# Minibinder mutations against a YkgJ family cysteine cluster protein

Target, a YkgJ family cysteine cluster protein: MVTEIAPEKLKLIAAQKEDENWEFRSFLKTRIAGEEVDSLVHRLYKDISSQVDCKQCANCCRECSPVLHDKDITRLSQGTGMPVSEFIEKYLKKVENDYVFNQKPCPFLKNNLCTQYSYRPGDCRSYPHLHKKGFVFRLISVIDNYAVCPIVFHVYEELRKELGWKKRTRPGRVPTYG

Starting minibinder: SLKYLADMNLQEAAYYVASRKIPPGVPMNPDKKFKLDEKDKEILKEISEAAKEFKETGNSDRVEKAVDEFVKYRLSR

Computed backbone of the complex, before any changes:
């Protein structure tokens, strides 16, 4: 059974394990076939995600922002009962041709719940993206979200346990710094 | 830490810097690809070289300046 972890503790553990997490990334990118890593991650994600209630957590709504495409904007506009042009002006800003929320936490986070859950943007629906192929190509994001999402934290921890990987206490051939 | 930039390709480095220095921060979509013009690439290559120097010497001044240049250039669009 996966133990609940407070968001503040995730940040502390991520800071403590920064070098370890980045060394494990190097191992995953260079020592194991990406398809094999994907197979392990998909199984772990299915198992762990069944034990975590994302409606009770909501930390990604506090710490992250989706990119909103036209269909996401339309869906949220419908959910708020607001015309699309008014929705954009009120809630979004444009960064490098992408629409994102103009604030954090997400404006639809109320009392630790998403008030627009049925209308969530695609990025929110897919988060934390551990069901997708190509896990090793997303490892920078995985490490960032290790500090944010309990599911990502537990999958990354269990993955290193299943692979028998341990940080060396002294420099080895794989880690070059830290 | 900026030392991890030494082991990144251009897309990875852009993602790493953007997620830490450019609003809104960490994107929920990790598959984002950056459209990198030639100046972007020049700055990111300097970031890579400066990050290697940081790993070897412990002095982060060069990589910090290169990162700031990248951020400033991206935000000027």
């Amino acid at each position: 059974m996966v133990t609940e972890i407070a968001p503040e503790k995730l940040k502390l553990i991520a800071a403590q394990k920064e070098d370890e997490n980045w060394e494990f990334r190097s191992f995953l990118k260079t020592r194991i076939a990406g398809e094999e890593v994907d197979s392990l991650v998909h199984r772990l994600y299915k198992d762990i995600s069944s034990q975590v209630d994302c409606k009770q957590c909501a930390n990604c709504c506090r710490e992250c922002s989706p990119v909103l495409h036209d269909k996401d904007i339309t869906r949220l506009s419908q959910g708020t009962g607001m015309p699309v042009s008014e929705f954009i002006e009120k809630y979004l800003k444009k960064v490098e041709n992408d629409y994102v929320f103009n604030q954090k936490p997400c404006p639809f986070l109320k009392n630790n719940l998403c008030t627009q859950y049925s209308y969530r943007p695609g990025d929110c629906r897919s988060y934390p993206h551990l069901h997708k192929k190509g896990f090793v190509f997303r490892l920078i994001s995985v490490i960032d979200n290790y500090a944010v999402c309990p599911i990502v934290f537990h999958v990354y921890e269990e993955l290193r346990k299943e692979l028998g990987w341990k940080k060396r206490t002294r420099p080895g051939r794989v880690p070059t710094y830290g | 830490s900026l030392k991890y930039l030494a082991d990144m390709n251009l897309q990875e480095a852009a993602y790493y810097v953007a997620s830490r220095k450019i609003p809104p921060g960490v994107p929920m979509n990790p598959d984002k690809k950056f459209k990198l013009d030639e100046k972007d690439k020049e700055i990111l290559k300097e970031i890579s070289e400066a990050a290697k120097e940081f790993k070897e010497t412990g002095n982060s001044d060069r990589v910090e300046k290169a990162v700031d240049e990248f951020v400033k250039y991206r935000l000027s669009r």

Nothing here is measured in a lab: the structures and outcomes are all computed predictions.

## Trial 1: Tyr4His

Q: In the binder's first helix, Tyr4 rests against target Glu18 and Trp22 and hydrogen-bonds to Asp19. Does Tyr4His improve the fit?

A: No, predicted binding is about the same, so the starting design remains the current lead. Histidine keeps the Trp22 contact and hydrogen-bonds to Glu18, apparently an even trade.

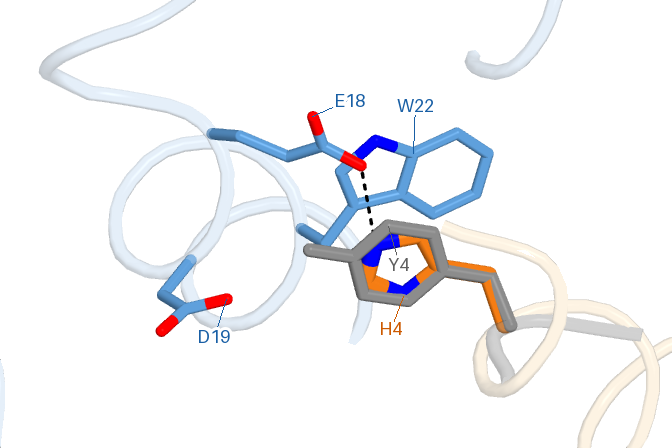
Tyr4His, with the old side chain in gray, the new in orange, and target Glu18, Asp19 and Trp22 in blue. Throughout, dashed lines are the polar contacts of just the one model drawn; the text goes by what most predictions agree on, which may be fewer bonds.

## Trial 2: Phe34Gln

Q: Binder loop residue Phe34 only grazes target Glu96. If the current lead acquires Phe34Gln, which way does binding move?

A: Probably nowhere; the prediction stays flat. Glutamine finds no lasting partner, suggesting that the ring it replaces contributes little.

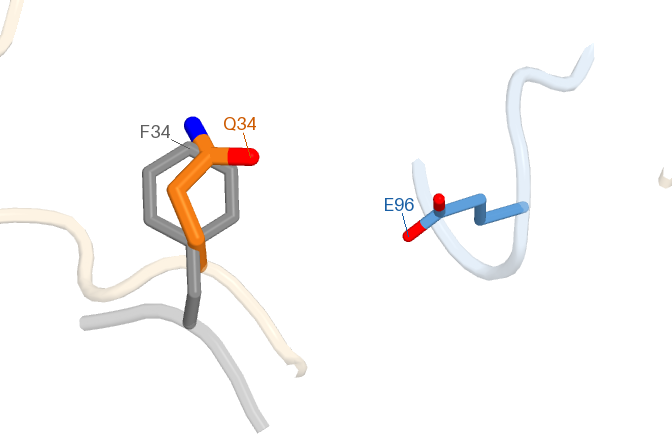
Phe34Gln with target Glu96.

## Trial 3: Tyr4Phe

Q: Tyr4Phe removes the hydroxyl from the binder tyrosine that contacts target Glu18, Asp19 and Trp22. What's the verdict?

A: Indifferent: no real change in predicted binding. The ring still lies against Glu18 and Trp22, and the lost hydrogen bond to Asp19 appears dispensable.

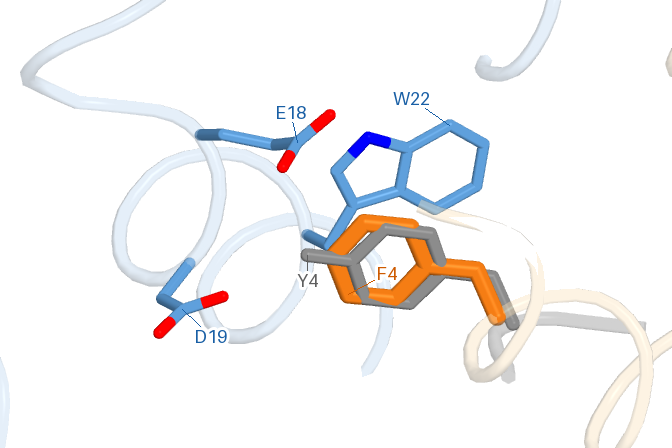
Tyr4Phe with target Glu18, Asp19 and Trp22.

## Trial 4: Tyr4Lys

Q: Tyr4Lys replaces that same ring with a flexible, positive side chain. Does this variant bind more or less tightly than the current lead?

A: About equally, by prediction. Lysine touches target Glu18 and Trp22 and forms a salt bridge with Asp19, while binder Lys3 loses its own bridge there. One charge pair may simply replace another.

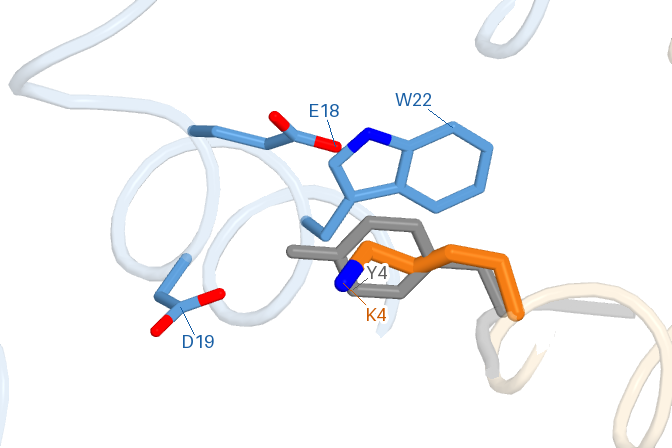
Tyr4Lys with target Glu18, Asp19 and Trp22.

## Trial 5: Tyr16Val

Q: Tyr16, in the binder's second helix, sits against target Trp22 and Ile140. What is the predicted effect of Tyr16Val on binding?

A: Decline. Valine reaches Ile140 but not Trp22, and losing that aromatic contact is a likely cause. Elsewhere, binder Tyr4 and Asp31 lose contact with target Glu18 and Lys132, respectively.

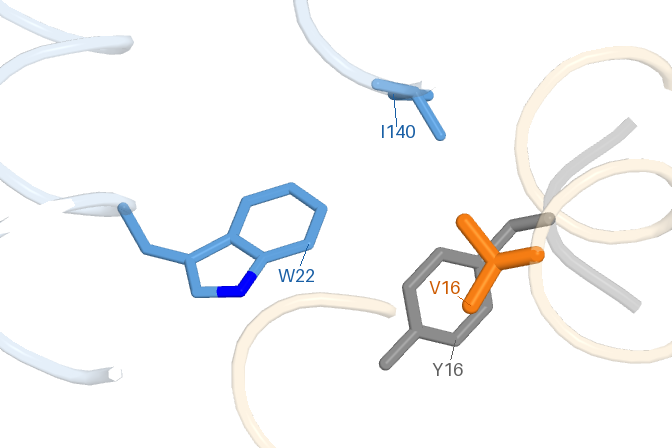
Tyr16Val with target Trp22 and Ile140.

## Trial 6: Lys55Val

Q: Lys55, in the binder's third helix, has no consistent contact with the target. Would I regret ordering Lys55Val?

A: Not really; predicted binding hardly moves. Valine makes no stable contact either, as befits a position outside the interface.

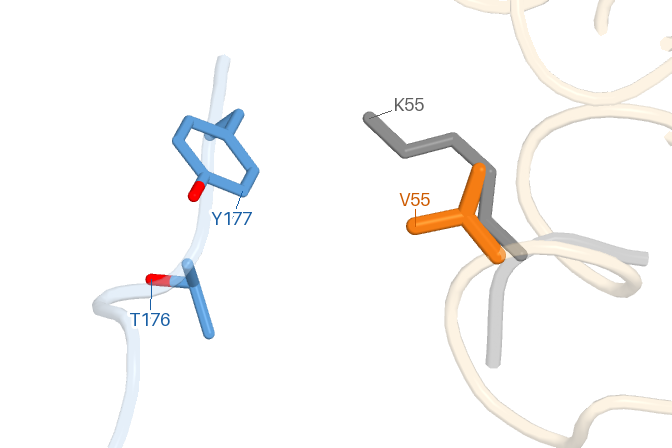
Lys55Val with target Thr176 and Tyr177.

## Trial 7: Lys3Tyr

Q: Lys3, in the binder's first helix, forms a salt bridge with target Asp19. Does Lys3Tyr improve complementarity?

A: No, modelled binding is essentially unchanged. Tyrosine hydrogen-bonds to Asp19 instead, so a positive charge seems optional here.

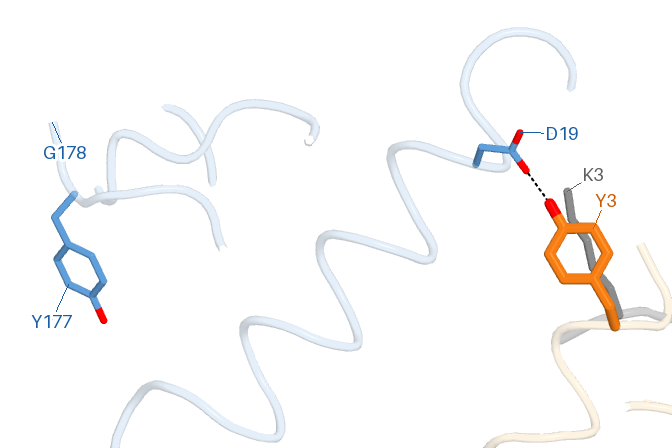
Lys3Tyr with target Asp19, Tyr177 and Gly178.

## Trial 8: Lys3Arg

Q: Lys3Arg keeps the charge of the binder lysine that pairs with target Asp19 but changes its shape. Which way would binding move?

A: Most likely neither way; the prediction is level. Arginine does not settle on any target residue, which suggests that the Asp19 bridge adds little.

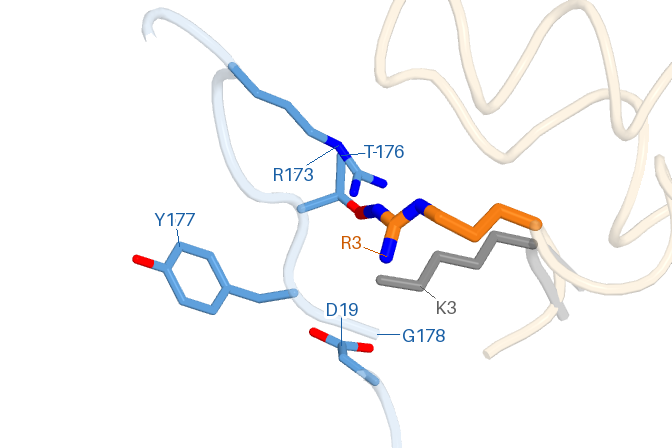
Lys3Arg with target Asp19, Arg173, Thr176, Tyr177 and Gly178.

## Trial 9: Val26Ile

Q: Val26, in the loop after the binder's second helix, leans on target Asp144. What's the verdict on Val26Ile?

A: Favorable: predicted binding is stronger, and this becomes the current lead. Isoleucine nestles against target Cys64 and makes a backbone-to-backbone hydrogen bond with Ser65. Binder Pro24 also gains a backbone hydrogen bond to Ser65, and binder Asp31 packs against target Arg138.

The backbone bond from position 26 also appears with valine in several neutral variants, so the larger side chain's fit against Cys64 is the likelier explanation.

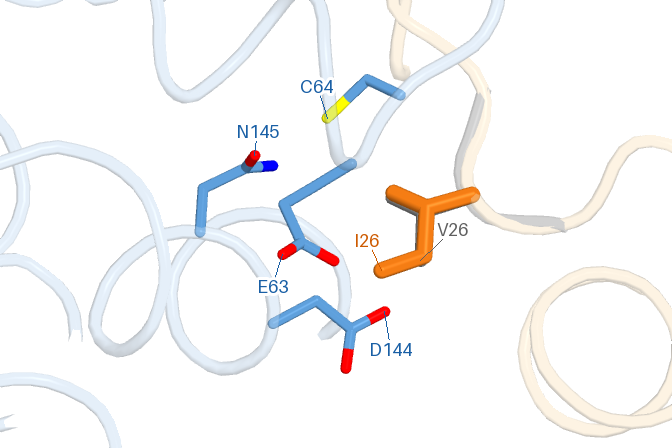
Val26Ile with target Glu63, Cys64, Asp144 and Asn145.

## Trial 10: Pro30Tyr

Q: Binder loop residue Pro30 lies against target His129, Arg138 and Ser141. Does the Pro30Tyr variant bind more or less tightly than the current lead?

A: Less tightly, by prediction. Tyrosine keeps His129 and Arg138 but loses Ser141. Binder Pro24 trades target Ser65 for Lys93, and binder Asp31 stops packing against Arg138. Proline's compact, rigid ring may hold the loop in a shape that suits this surface.

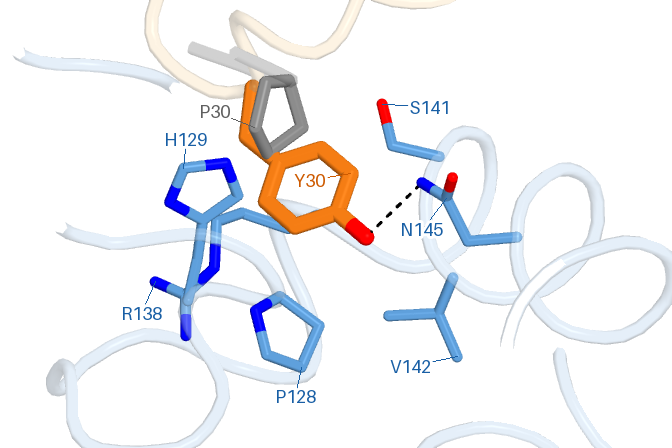
Pro30Tyr with target residues including His129, Arg138 and Ser141.

## Trial 11: Met28Leu

Q: Binder loop residue Met28 tucks among target Cys60, Cys64, Pro66, Asp123, Cys124 and Tyr127, while its backbone hydrogen-bonds to Ser65 and His129. What is the predicted effect of Met28Leu on binding?

A: Negligible. Leucine gives up Cys60 and Asp123 but keeps the backbone bonds and most of the packing. It seems to fill this largely nonpolar pocket adequately. The current lead keeps methionine.

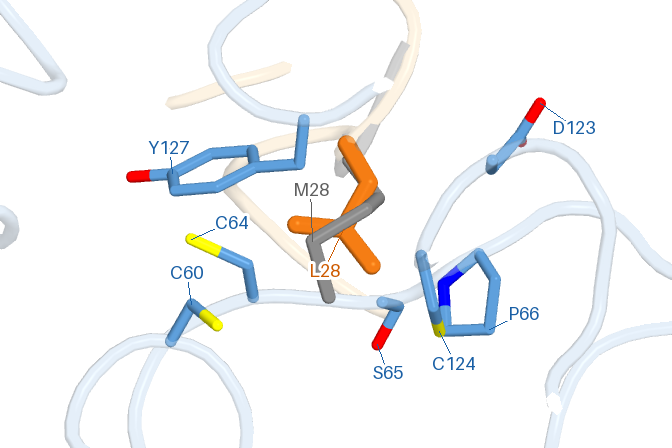
Met28Leu with target Cys60, Cys64, Ser65, Pro66, Asp123, Cys124 and Tyr127.

## Trial 12: Arg20Tyr

Q: Arg20, in the binder's second helix, forms a salt bridge with target Asp144. Would I regret ordering Arg20Tyr?

A: Probably; predicted binding gets worse. The uncharged tyrosine finds no steady partner, and no other contact changes, which points to the lost charge pair as the cause.

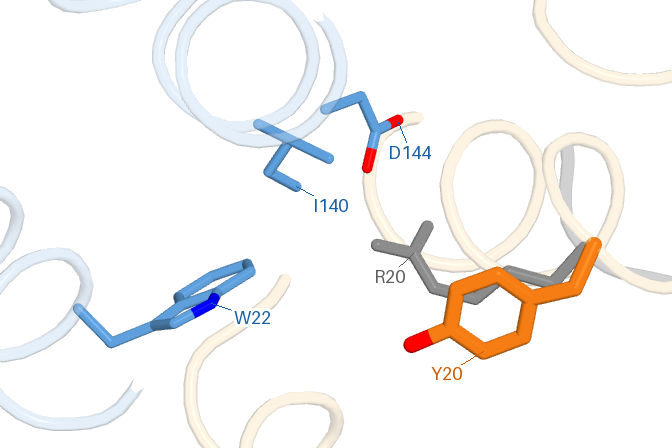
Arg20Tyr with target Trp22, Ile140 and Asp144.

## Trial 13: Ser19Val

Q: Ser19, also in the binder's second helix, just brushes target Asp144. Does Ser19Val improve the interface?

A: Yes, predicted binding improves, and the mutation joins Val26Ile in the current lead. Valine likewise only skims Asp144, and binder Tyr16 loses its contact with target Ile140. The contacts do not explain the gain.

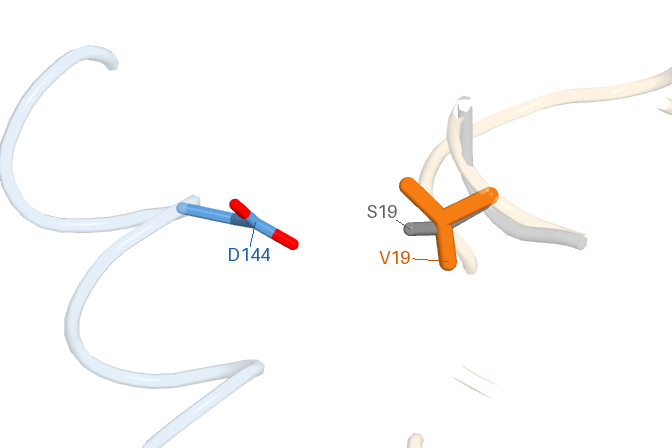
Ser19Val with target Asp144.

## Trial 14: Phe34Leu

Q: Binder loop residue Phe34 still makes only glancing contact with target Glu96. If the current lead acquires Phe34Leu, where does binding go?

A: It is expected to stay flat. Leucine, like glutamine before it, makes no persistent contact, so this position seems to accept polar and nonpolar side chains alike.

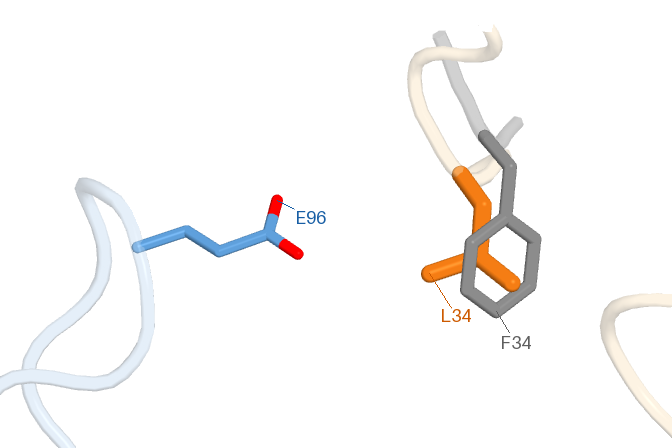
Phe34Leu with target Glu96.

## Trial 15: Met28Ile

Q: Binder Met28 occupies the target's cysteine-lined pocket, with backbone hydrogen bonds to Ser65 and His129. What's the verdict on Met28Ile?

A: Unfavorable: predicted binding is weaker. Isoleucine holds neither the pocket contacts nor the backbone bonds, and binder Asn29 loses contact with target His129. Since leucine is tolerated in the earlier lead, shape is the likely problem: isoleucine branches next to the backbone, which may keep the loop from seating.

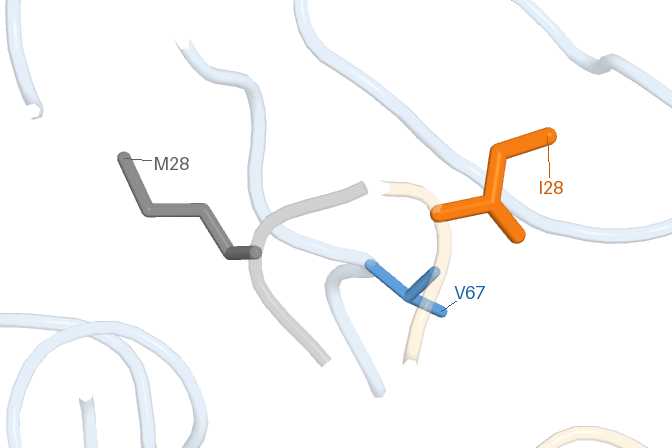
Met28Ile with target Val67, the old binder overlaid on the new pose.

## Trial 16: Pro23Tyr

Q: Pro23, just past the binder's second helix, scarcely reaches target Lys93 and Val95. Does the Pro23Tyr variant bind more or less tightly than the current lead?

A: More tightly, by prediction, and it becomes the current lead. Tyrosine lies across Val95 and Val100 on the target's strands and hydrogen-bonds to Asp98. A ring with a polar tip plausibly suits this nonpolar patch with an acidic edge.

Binder Ile26 also gains a backbone hydrogen bond with target Glu63. The gains apparently outweigh the contacts lost from binder Pro24 to target Ser65 and Lys104, and from binder Asn29 to target Asp123.

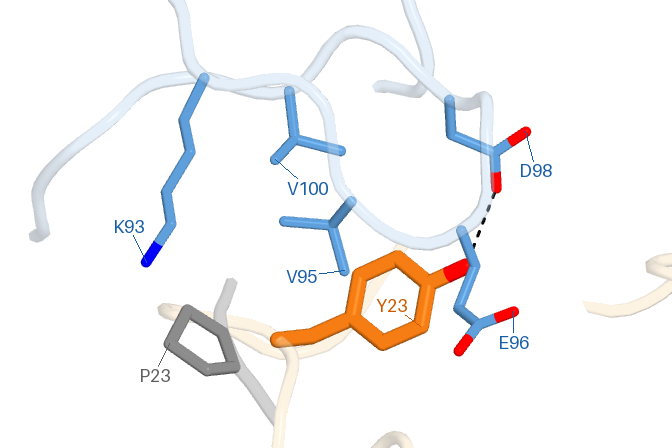
Pro23Tyr with target Lys93, Val95, Glu96, Asp98 and Val100.

## What this target wants from a binder

The best design overall carries Ser19Val, Pro23Tyr and Val26Ile. It is predicted to bind far better than the starting design, and its interface is modelled with confidence.

Final sequence: SLKYLADMNLQEAAYYVAVRKIYPGIPMNPDKKFKLDEKDKEILKEISEAAKEFKETGNSDRVEKAVDEFVKYRLSR

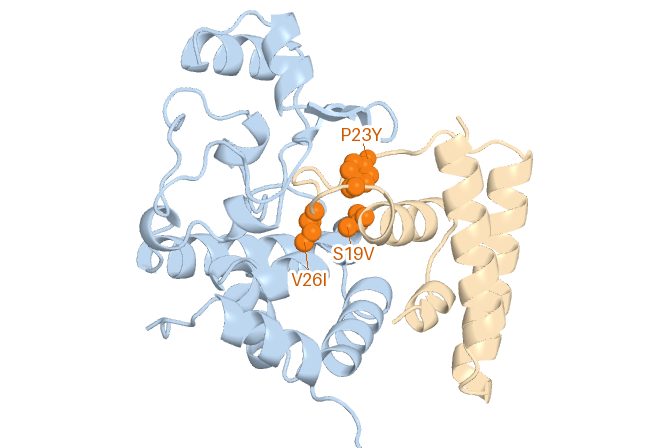
The final complex, with the target in pale blue, the binder in pale orange and the side chains that differ from the start as orange spheres.

The predictions favor a binder loop that fits closely against the target's cysteine-rich region and nearby strands. That means tyrosine at binder position 23 to cover target Val95 and Val100, isoleucine at 26 to meet Cys64, methionine or leucine at 28 to fill the pocket, and proline at 30.

In the binder's second helix, they favor an aromatic ring at 16 that reaches target Trp22, a positive side chain at 20 to pair with Asp144, and, for unclear reasons, valine over serine at 19. Binder positions 3, 4, 34 and 55 tolerate every replacement tried, without gain. Other modelled contacts, such as the salt bridges from binder Glu12 to target Arg25 and Lys29, remain untested.

The changes to avoid, by these predictions, are shrinking binder Tyr16 to valine, giving up the charge of Arg20, branching next to the backbone at 28, and replacing Pro30 with a bulky aromatic residue.